# Editing a minibinder against a Stenotrophomonas DUF1870 protein

The binder covers a surface made of two helical stretches, a short strand and neighbouring loops on a DUF1870 domain-containing protein from Stenotrophomonas. All structures and binding effects described here are computed predictions, not measurements.

Target sequence: MNSKELQAARKLLMLEASEAAEFIGNVSVRSWQYWETGQRTIPADVIDRIGDLLRMRRDMIGAIDSAAPSGQLQLRYFSSLGEFRSAHADGTVLGWRLHQSAVAHFVGGGRAELA

Starting binder, 84 residues: EDEIVELILKLKFRLVKKESGEEEEEEEEEEELLSIPMTEKALEVAVKYYRSGKEELKKKGVSEEELKKFERIVGKVILSYFLV

Predicted complex (target, then binder):
């Protein structure tokens, strides 16, 4: 995974750079940005964690698609962590963003109406 | 501990299986238990089960109908997280 792929993956997961730095990299946002610009080598464990999140996203999407292979979906979408936690009290930043990212897939495919 | 996660998933899977053609009386008792919110950890386990269970069934050579039934049941459990 190169620097451009890291940035693309972060944006696909709907993560802010500060959120990715804290919860994936355990570094400052400045250090994370050095990875995305190619100024520092991306640690292997960071690459692995991004890969795990992308796999989880893909599997969530595939599972939802298997449950409702055609037609419109009525999906919840939470614009903030606080809203997410009102429905999912144990929700984490990564869990919230992964939820948004999976929902965004169905919105982009014209298959979701949001609530 | 993982015991709560397993209980939540057991109940969600039983609900989905019952909606596909099982007894109604158990539905009433299970509705109270199924008010238990699915946790983020339980979702993670269900999604991993979707992937690993699908791969295992493909290796065993089960019918396409049986594979789709598995995917639909597990998929409905996962979908429910997005409806709450």
């Amino acid at each position: 995974m190169n620097s451009k792929e890291l940035q693309a993956a972060r944006k696909l997961l709907m993560l802010e750079a500060s959120e990715a730095a804290e919860f994936i990299g355990n570094v400052s946002v400045r250090s994370w940005q050095y990875w995305e610009t190619g100024q520092r080598t991306i640690p292997a464990d960071v690459i692995d964690r991004i890969g795990d999140l992308l796999r989880m996203r893909r599997d969530m999407i595939g599972a939802i698609d298997s449950a409702a292979p055609s037609g419109q979906l009525q999906l919840r979408y939470f614009s903030s962590l606080g809203e997410f936690r009102s429905a999912h009290a144990d929700g984490t930043v990564l869990g919230w963003r992964l939820h948004q990212s999976a929902v965004a897939h169905f919105v982009g495919g014209g298959r979701a109406e949001l609530a | 501990e993982d015991e709560i996660v397993e209980l939540i998933l057991k109940l969600k899977f039983r609900l989905v299986k019952k909606e596909s053609g099982e007894e109604e009386e158990e539905e009433e008792e299970e509705e109270e238990l199924l008010s238990i919110p699915m946790t983020e950890k339980a979702l993670e386990v269900a999604v991993k089960y979707y992937r690993s269970g699908k791969e295992e069934l493909k290796k065993k050579g089960v019918s396409e109908e049986e594979l789709k039934k598995f995917e639909r049941i597990v998929g409905k459990v996962i979908l429910s997280y997005f409806l709450v």

The binder's third and fourth helices supply most of the contacts. Each trial is compared with the parent sequence, the best design so far. Edited residues belong to the binder, and the partners they touch belong to the target.

## Trial 1: S35E, P37S, E40L

Ser35 and Pro37 make no steady contact, while Glu40 hydrogen-bonds to target Asp90 and Thr92. The substitutions are predicted to reduce affinity greatly. Leu40 keeps only the backbone bond to Asp90. Its hydrocarbon side chain cannot hydrogen-bond to Thr92, which probably contributes to the loss.

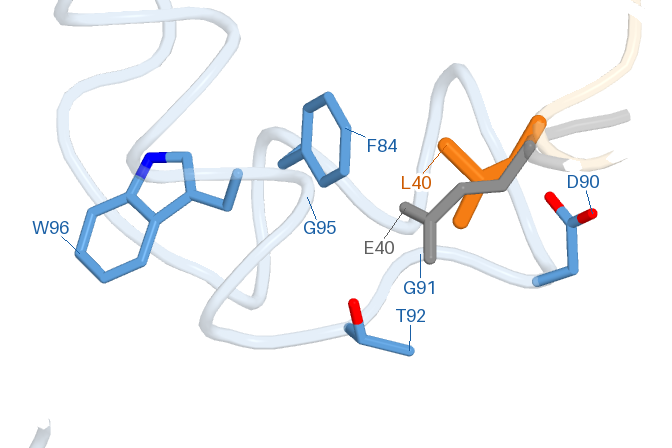
E40L near target Asp90 and Thr92, with the old side chain gray, the new one orange and target residues blue. Each close-up shows one of several predicted models, with close polar atoms joined by dashes; some don't hold up in repeat predictions, and the text doesn't count them.

## Trial 2: E40Q, Y50W, L83A

Glu40 bonds to the target's Asp90–Thr92 loop, Tyr50 hydrogen-bonds to Gly62 and Ser66, and Leu83 grazes the Gln74–Arg76 strand. Predicted binding is better, and this variant becomes the parent sequence.

Gln40 preserves the loop bonds and also rests against Gly91. Trp50 gives up the tyrosine's hydrogen bonds but lies across Asp59, Gly62 and Ala63, where small side chains leave room for a broad ring. Ala83 makes a backbone bond to Arg76. Any of the edits could account for the gain.

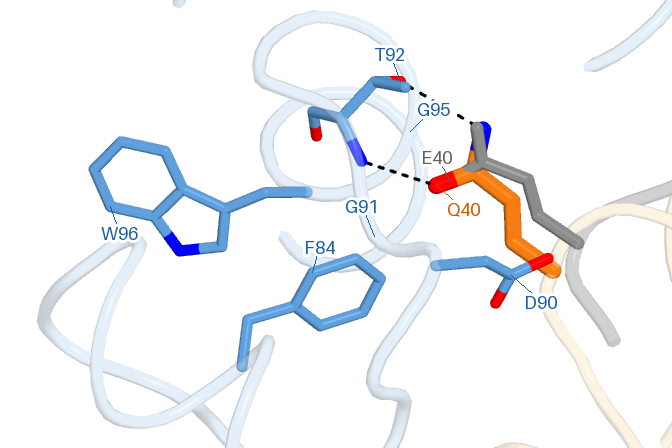
E40Q beside target Asp90, Gly91 and Thr92.

## Trial 3: Q40I, G75A, F82P

Gln40 holds the target loop, and Gly75 skims Ala63 and Ala67. Phe82 nestles among Met60, Ile64, His99, Ala102 and Val103, with its backbone bonded to Arg76. These edits yield a much looser predicted binder, with no reliable placement on the target. Proline lacks both an aromatic ring and a backbone NH, and isoleucine has no polar tip, so two anchors may fail together.

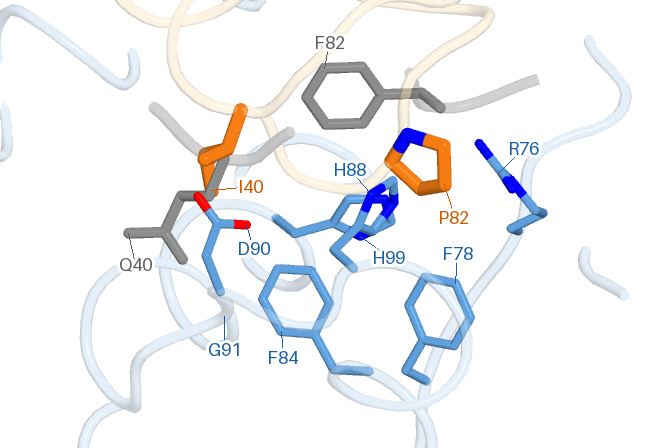
F82P and Q40I laid onto the parent's pose, near target Arg76, Asp90 and His99.

## Trial 4: G75V, L79F, F82L

Gly75 lies near target Ala63 and Ala67, Leu79 contacts Ile64 and Ala67, and Phe82 occupies its hydrophobic pocket. Predicted affinity falls sharply. Val75 presses against both alanines, Phe79 moves to Leu75, and Leu82 keeps the pocket partners. Unedited binder Gln40 loses its bonds to Thr92, suggesting that repacking this helix shifts the binder.

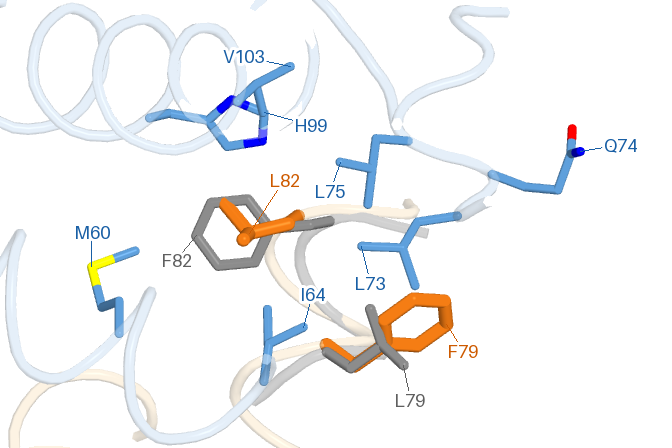
F82L and L79F among target Met60, Ile64, Leu75 and His99.

## Trial 5: M38I, R51H, L79F

Met38 makes a backbone bond to target His88, Arg51 forms a salt bridge with Asp59, and Leu79 contacts Ile64 and Ala67. The variant's computed binding is worse than the parent's. Ile38 keeps its bond, while Phe79 trades Ala67 for Ala68 and Pro69. His51, shorter and mostly uncharged, still touches Asp59 but loses the salt bridge, a plausible cost.

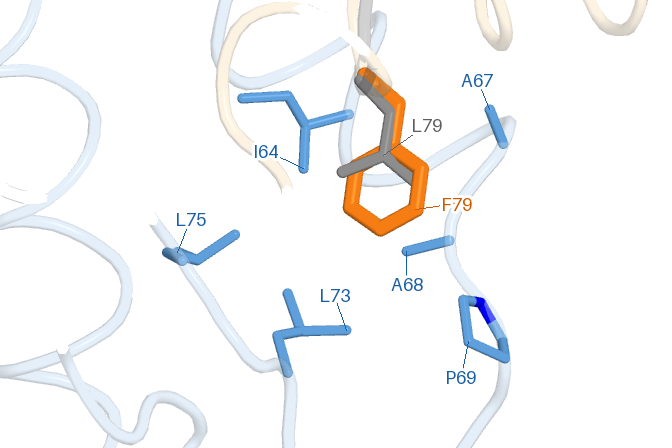
L79F near target Ile64, Ala67, Ala68 and Pro69.

## Trial 6: V45I, S52I, E71K

Val45 and Ser52 have no steady partners, and Glu71 only brushes target Ser66. The edits yield a looser binder in the model. The new side chains add no contacts, and binder Leu43 and Val47 lose touch with target Met60. The contacts do not reveal which edit causes this.

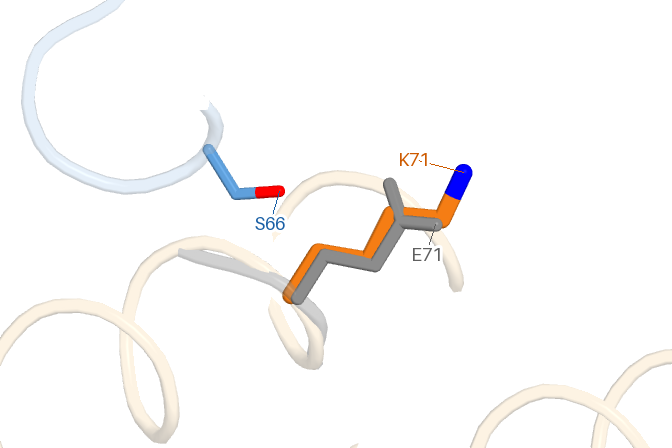
E71K beside target Ser66.

## Trial 7: Q40W, E71Q, F82L

Gln40 bonds to target Thr92, Glu71 brushes Ser66, and Phe82 sits in the pocket. The substitutions are expected to reduce affinity substantially. Trp40 reaches Met56, Phe84, Gly95 and Leu98 but abandons Thr92, while the smaller Leu82 loses Ala102 and Val103. The added hydrophobic contact apparently cannot make up for what is lost.

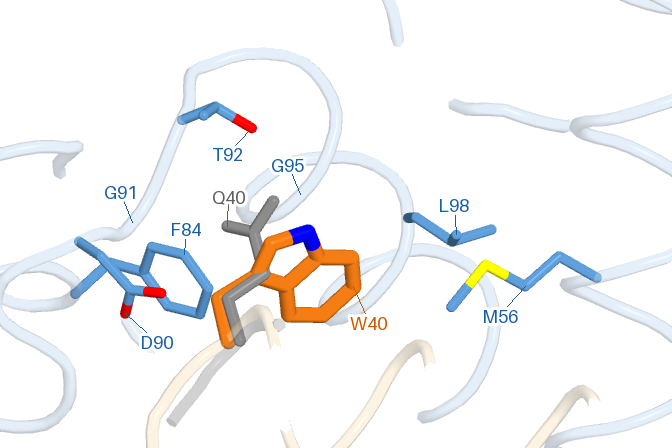
Q40W among target Met56, Phe84, Thr92, Gly95 and Leu98.

## Trial 8: Q40T, E44V, F82S

Gln40 holds the target loop, Glu44 grazes Met56, and Phe82 fills the pocket. Predicted binding is far worse, and no dependable complex emerges. Threonine may be too short to reproduce the glutamine's bonds, and small, polar serine would leave the pocket largely empty.

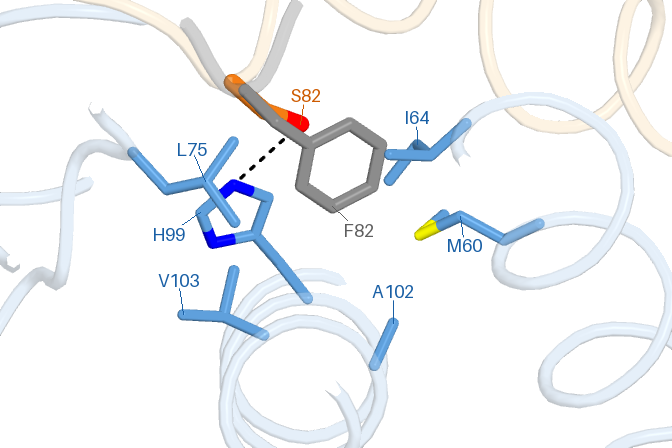
F82S near target Met60, Ile64, His99, Ala102 and Val103.

## Trial 9: Q40R, L43Y, E71P

Gln40 bonds to target Thr92, Leu43 rests on Met60, and Glu71 brushes Ser66. These edits yield a far looser predicted binder whose position is uncertain. Arginine and tyrosine may crowd the interface, and proline may distort the fourth helix.

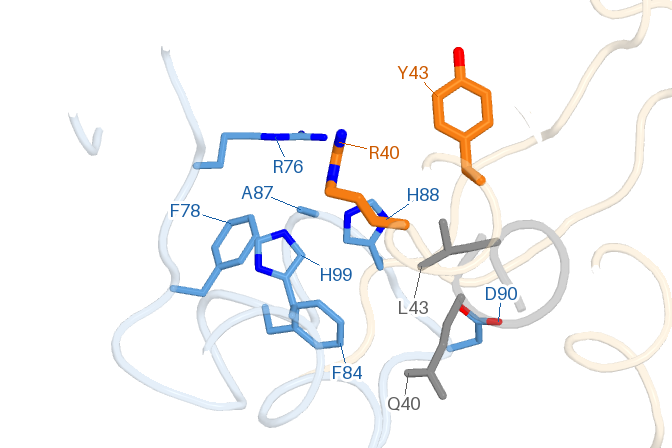
Q40R and L43Y laid onto the parent's pose, near target Phe84, His88, Asp90 and His99.

## Trial 10: T39S, L43M, L79K

Thr39 grazes target Asp90, Leu43 contacts Met60, and Leu79 contacts Ile64 and Ala67. The substitutions reduce predicted affinity. Met43 finds no steady partner. Lys79 keeps the leucine's partners and adds Ala68, but brings a charge to a nonpolar patch. Either change could be costly.

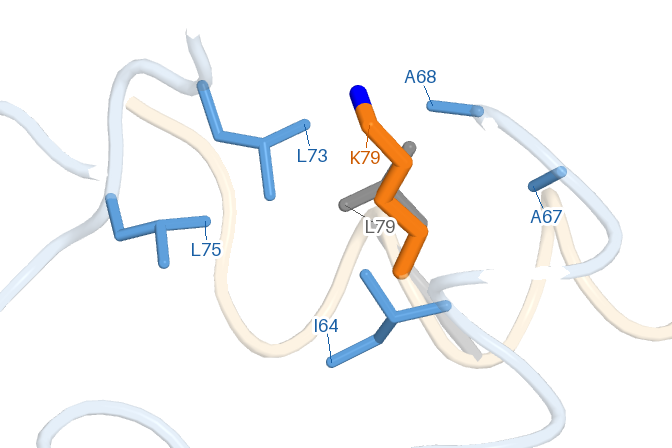
L79K beside target Ile64, Ala67 and Ala68.

## Trial 11: E71R, L79F, A83T

Glu71 brushes target Ser66, Leu79 lies on Ile64 and Ala67, and Ala83 bonds through its backbone to Arg76. Computed binding is much worse. Arg71 has no steady partner, and Phe79 again leaves Ala67. Thr83 loses the Arg76 bond, while binder Val84 switches its backbone bond from target Gln74 to Arg76. The larger side chains may push the binder's tail out of alignment with the strand.

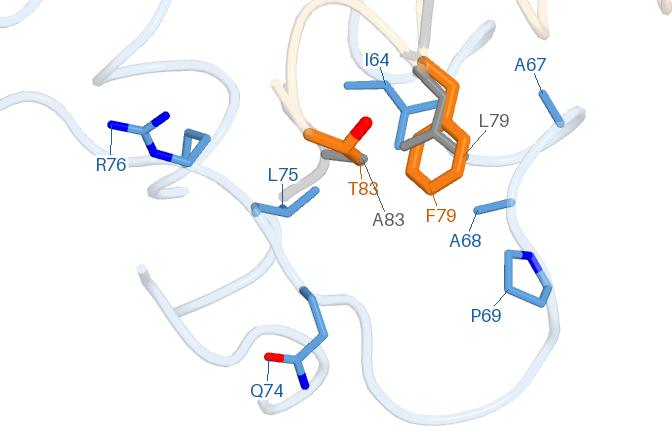
L79F and A83T near target Ile64, Pro69, Gln74 and Arg76.

## Trial 12: Q40E, W50F, S80K

Gln40 holds the target loop, Trp50 covers Asp59, Gly62 and Ala63, and Ser80 grazes Arg76. The edits yield a looser predicted binder. Glu40 keeps all the glutamine's contacts, Phe50 trades Asp59 for Ser66, and Lys80 has no steady partner. Binder Met38 and Lys41 lose their backbone bonds to target His88 and Asp90. A negative charge near Asp90 or the smaller ring might be responsible.

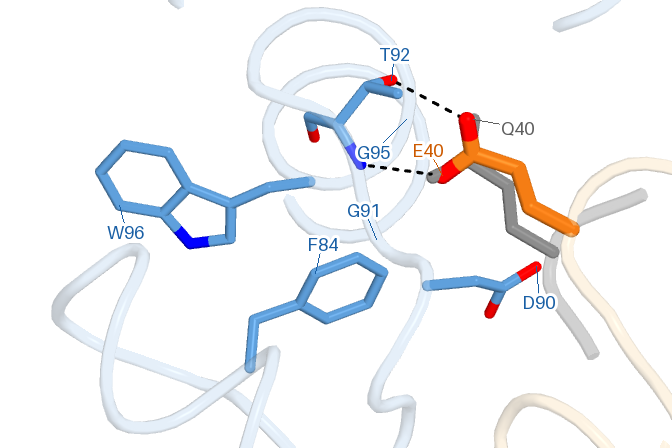
Q40E beside target Asp90, Gly91 and Thr92.

## Trial 13: E1S, V5A, I78V

Glu1 and Val5 make no steady contact, and Ile78 rests on target Ala63. The substitutions enhance predicted affinity, and this variant becomes the parent sequence. Val78 retains Ala63, and binder Trp50 now also reaches target Ser66. The smaller valine may let the helices settle closer, although the contacts explain little and the other edits may contribute.

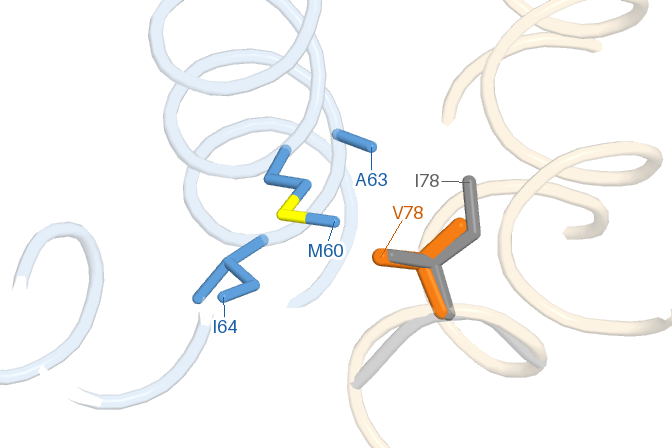
I78V near target Met60, Ala63 and Ile64.

## Trial 14: Q40N, G75Y, A83Q

Gln40 bonds to target Thr92, Gly75 skims Ala63 and Ala67, and Ala83 now only grazes the strand. Predicted binding is far worse, with no trustworthy docked arrangement. Asparagine keeps the amide but shortens its reach, and tyrosine probably needs more room than position 75 offers.

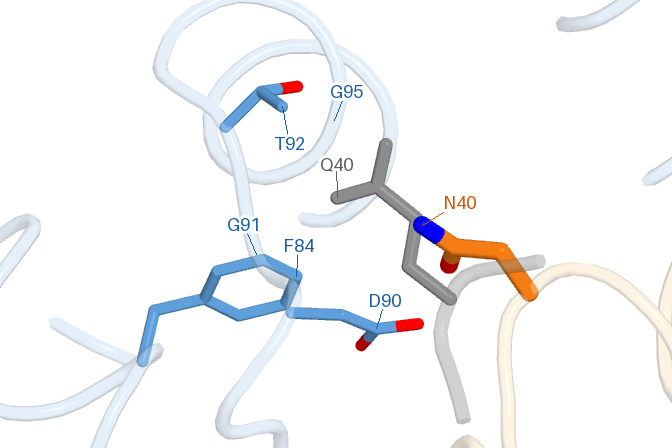
Q40N near target Asp90, Gly91 and Thr92.

## Trial 15: T39Y, R51Q, Y81Q

Thr39 grazes target Asp90, Arg51 pairs with Asp59, and Tyr81 lies against Phe84, His88 and His99. These edits yield a much looser binder in the model. Tyr39 reaches in among those last three residues, while Gln81 bonds to the histidines but leaves Phe84. The salt bridge disappears, as do binder Gln40's bonds to Thr92. The relocated ring may displace the binder from the loop.

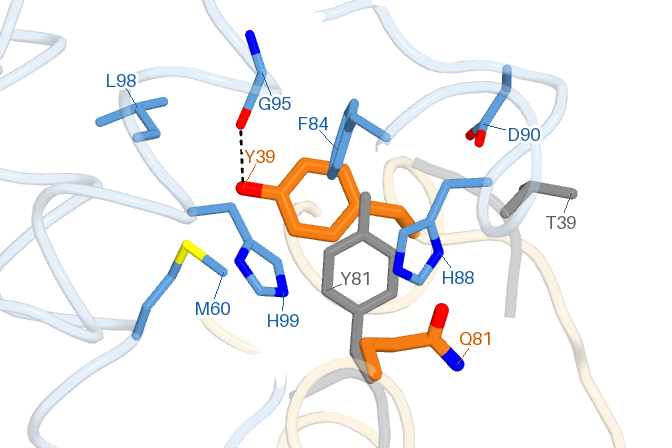
Y81Q and T39Y among target Met60, Phe84, His88 and His99.

## Trial 16: Q40G, Y81F, F82D

Gln40 holds the target loop, Tyr81 contacts Phe84, His88 and His99, and Phe82 fills the pocket. The substitutions greatly reduce predicted affinity. Phe81 preserves the tyrosine's packing, but Gly40 keeps only the backbone bond to Asp90. Asp82 hydrogen-bonds to His99 and loses the nonpolar partners, so the pocket probably suits a carboxylate poorly.

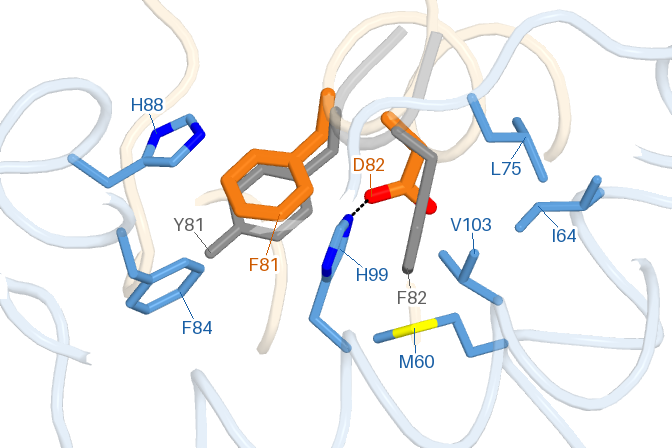
F82D and Y81F among target Met60, Ile64, Phe84, His88 and His99.

## What the predictions favor

The best design comes from trial 13 and carries E1S, V5A, E40Q, Y50W, I78V and L83A. It is predicted to bind better than the starting design, with a confidently modelled interface.

Final sequence: SDEIAELILKLKFRLVKKESGEEEEEEEEEEELLSIPMTQKALEVAVKYWRSGKEELKKKGVSEEELKKFERIVGKVVLSYFAV

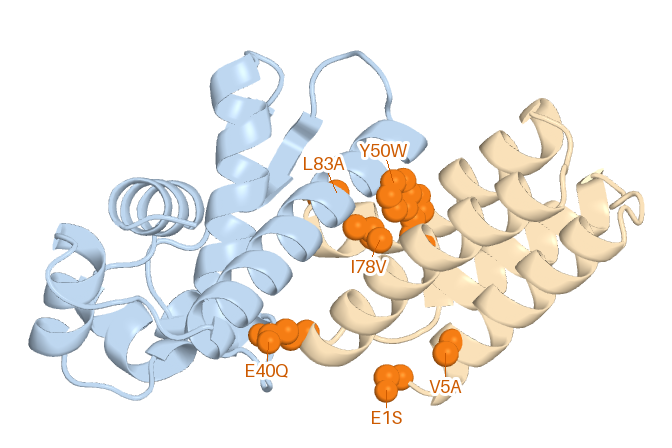
The final complex, with the target pale blue, the binder pale orange and side chains that differ from the start as orange spheres.

Because edits always come in groups, individual preferences remain inferences. The predictions favor two anchors: binder Gln40, whose amide reaches target Thr92, and binder Phe82, whose ring sits among target Met60, Ile64, His99, Ala102 and Val103. Glutamate makes similar bonds at position 40, but every other replacement tried at either anchor accompanies a large predicted loss.

Along the target's Met56–Ala67 helix, the favored binder offers aliphatic Leu43, Val47, Val78 and Leu79, a broad ring at Trp50, and positively charged Arg51 opposite target Asp59. Binder Tyr81 supplies a ring against target Phe84, His88 and His99, while backbone bonds secure the target's loop and strand.

The predictions discourage enlarging binder Gly75 or Ala83, placing a ring or charge at position 79, and giving up the Asp59 salt bridge. They also discourage putting a polar side chain in the hydrophobic pocket or trading the Thr92 hydrogen bonds for extra bulk.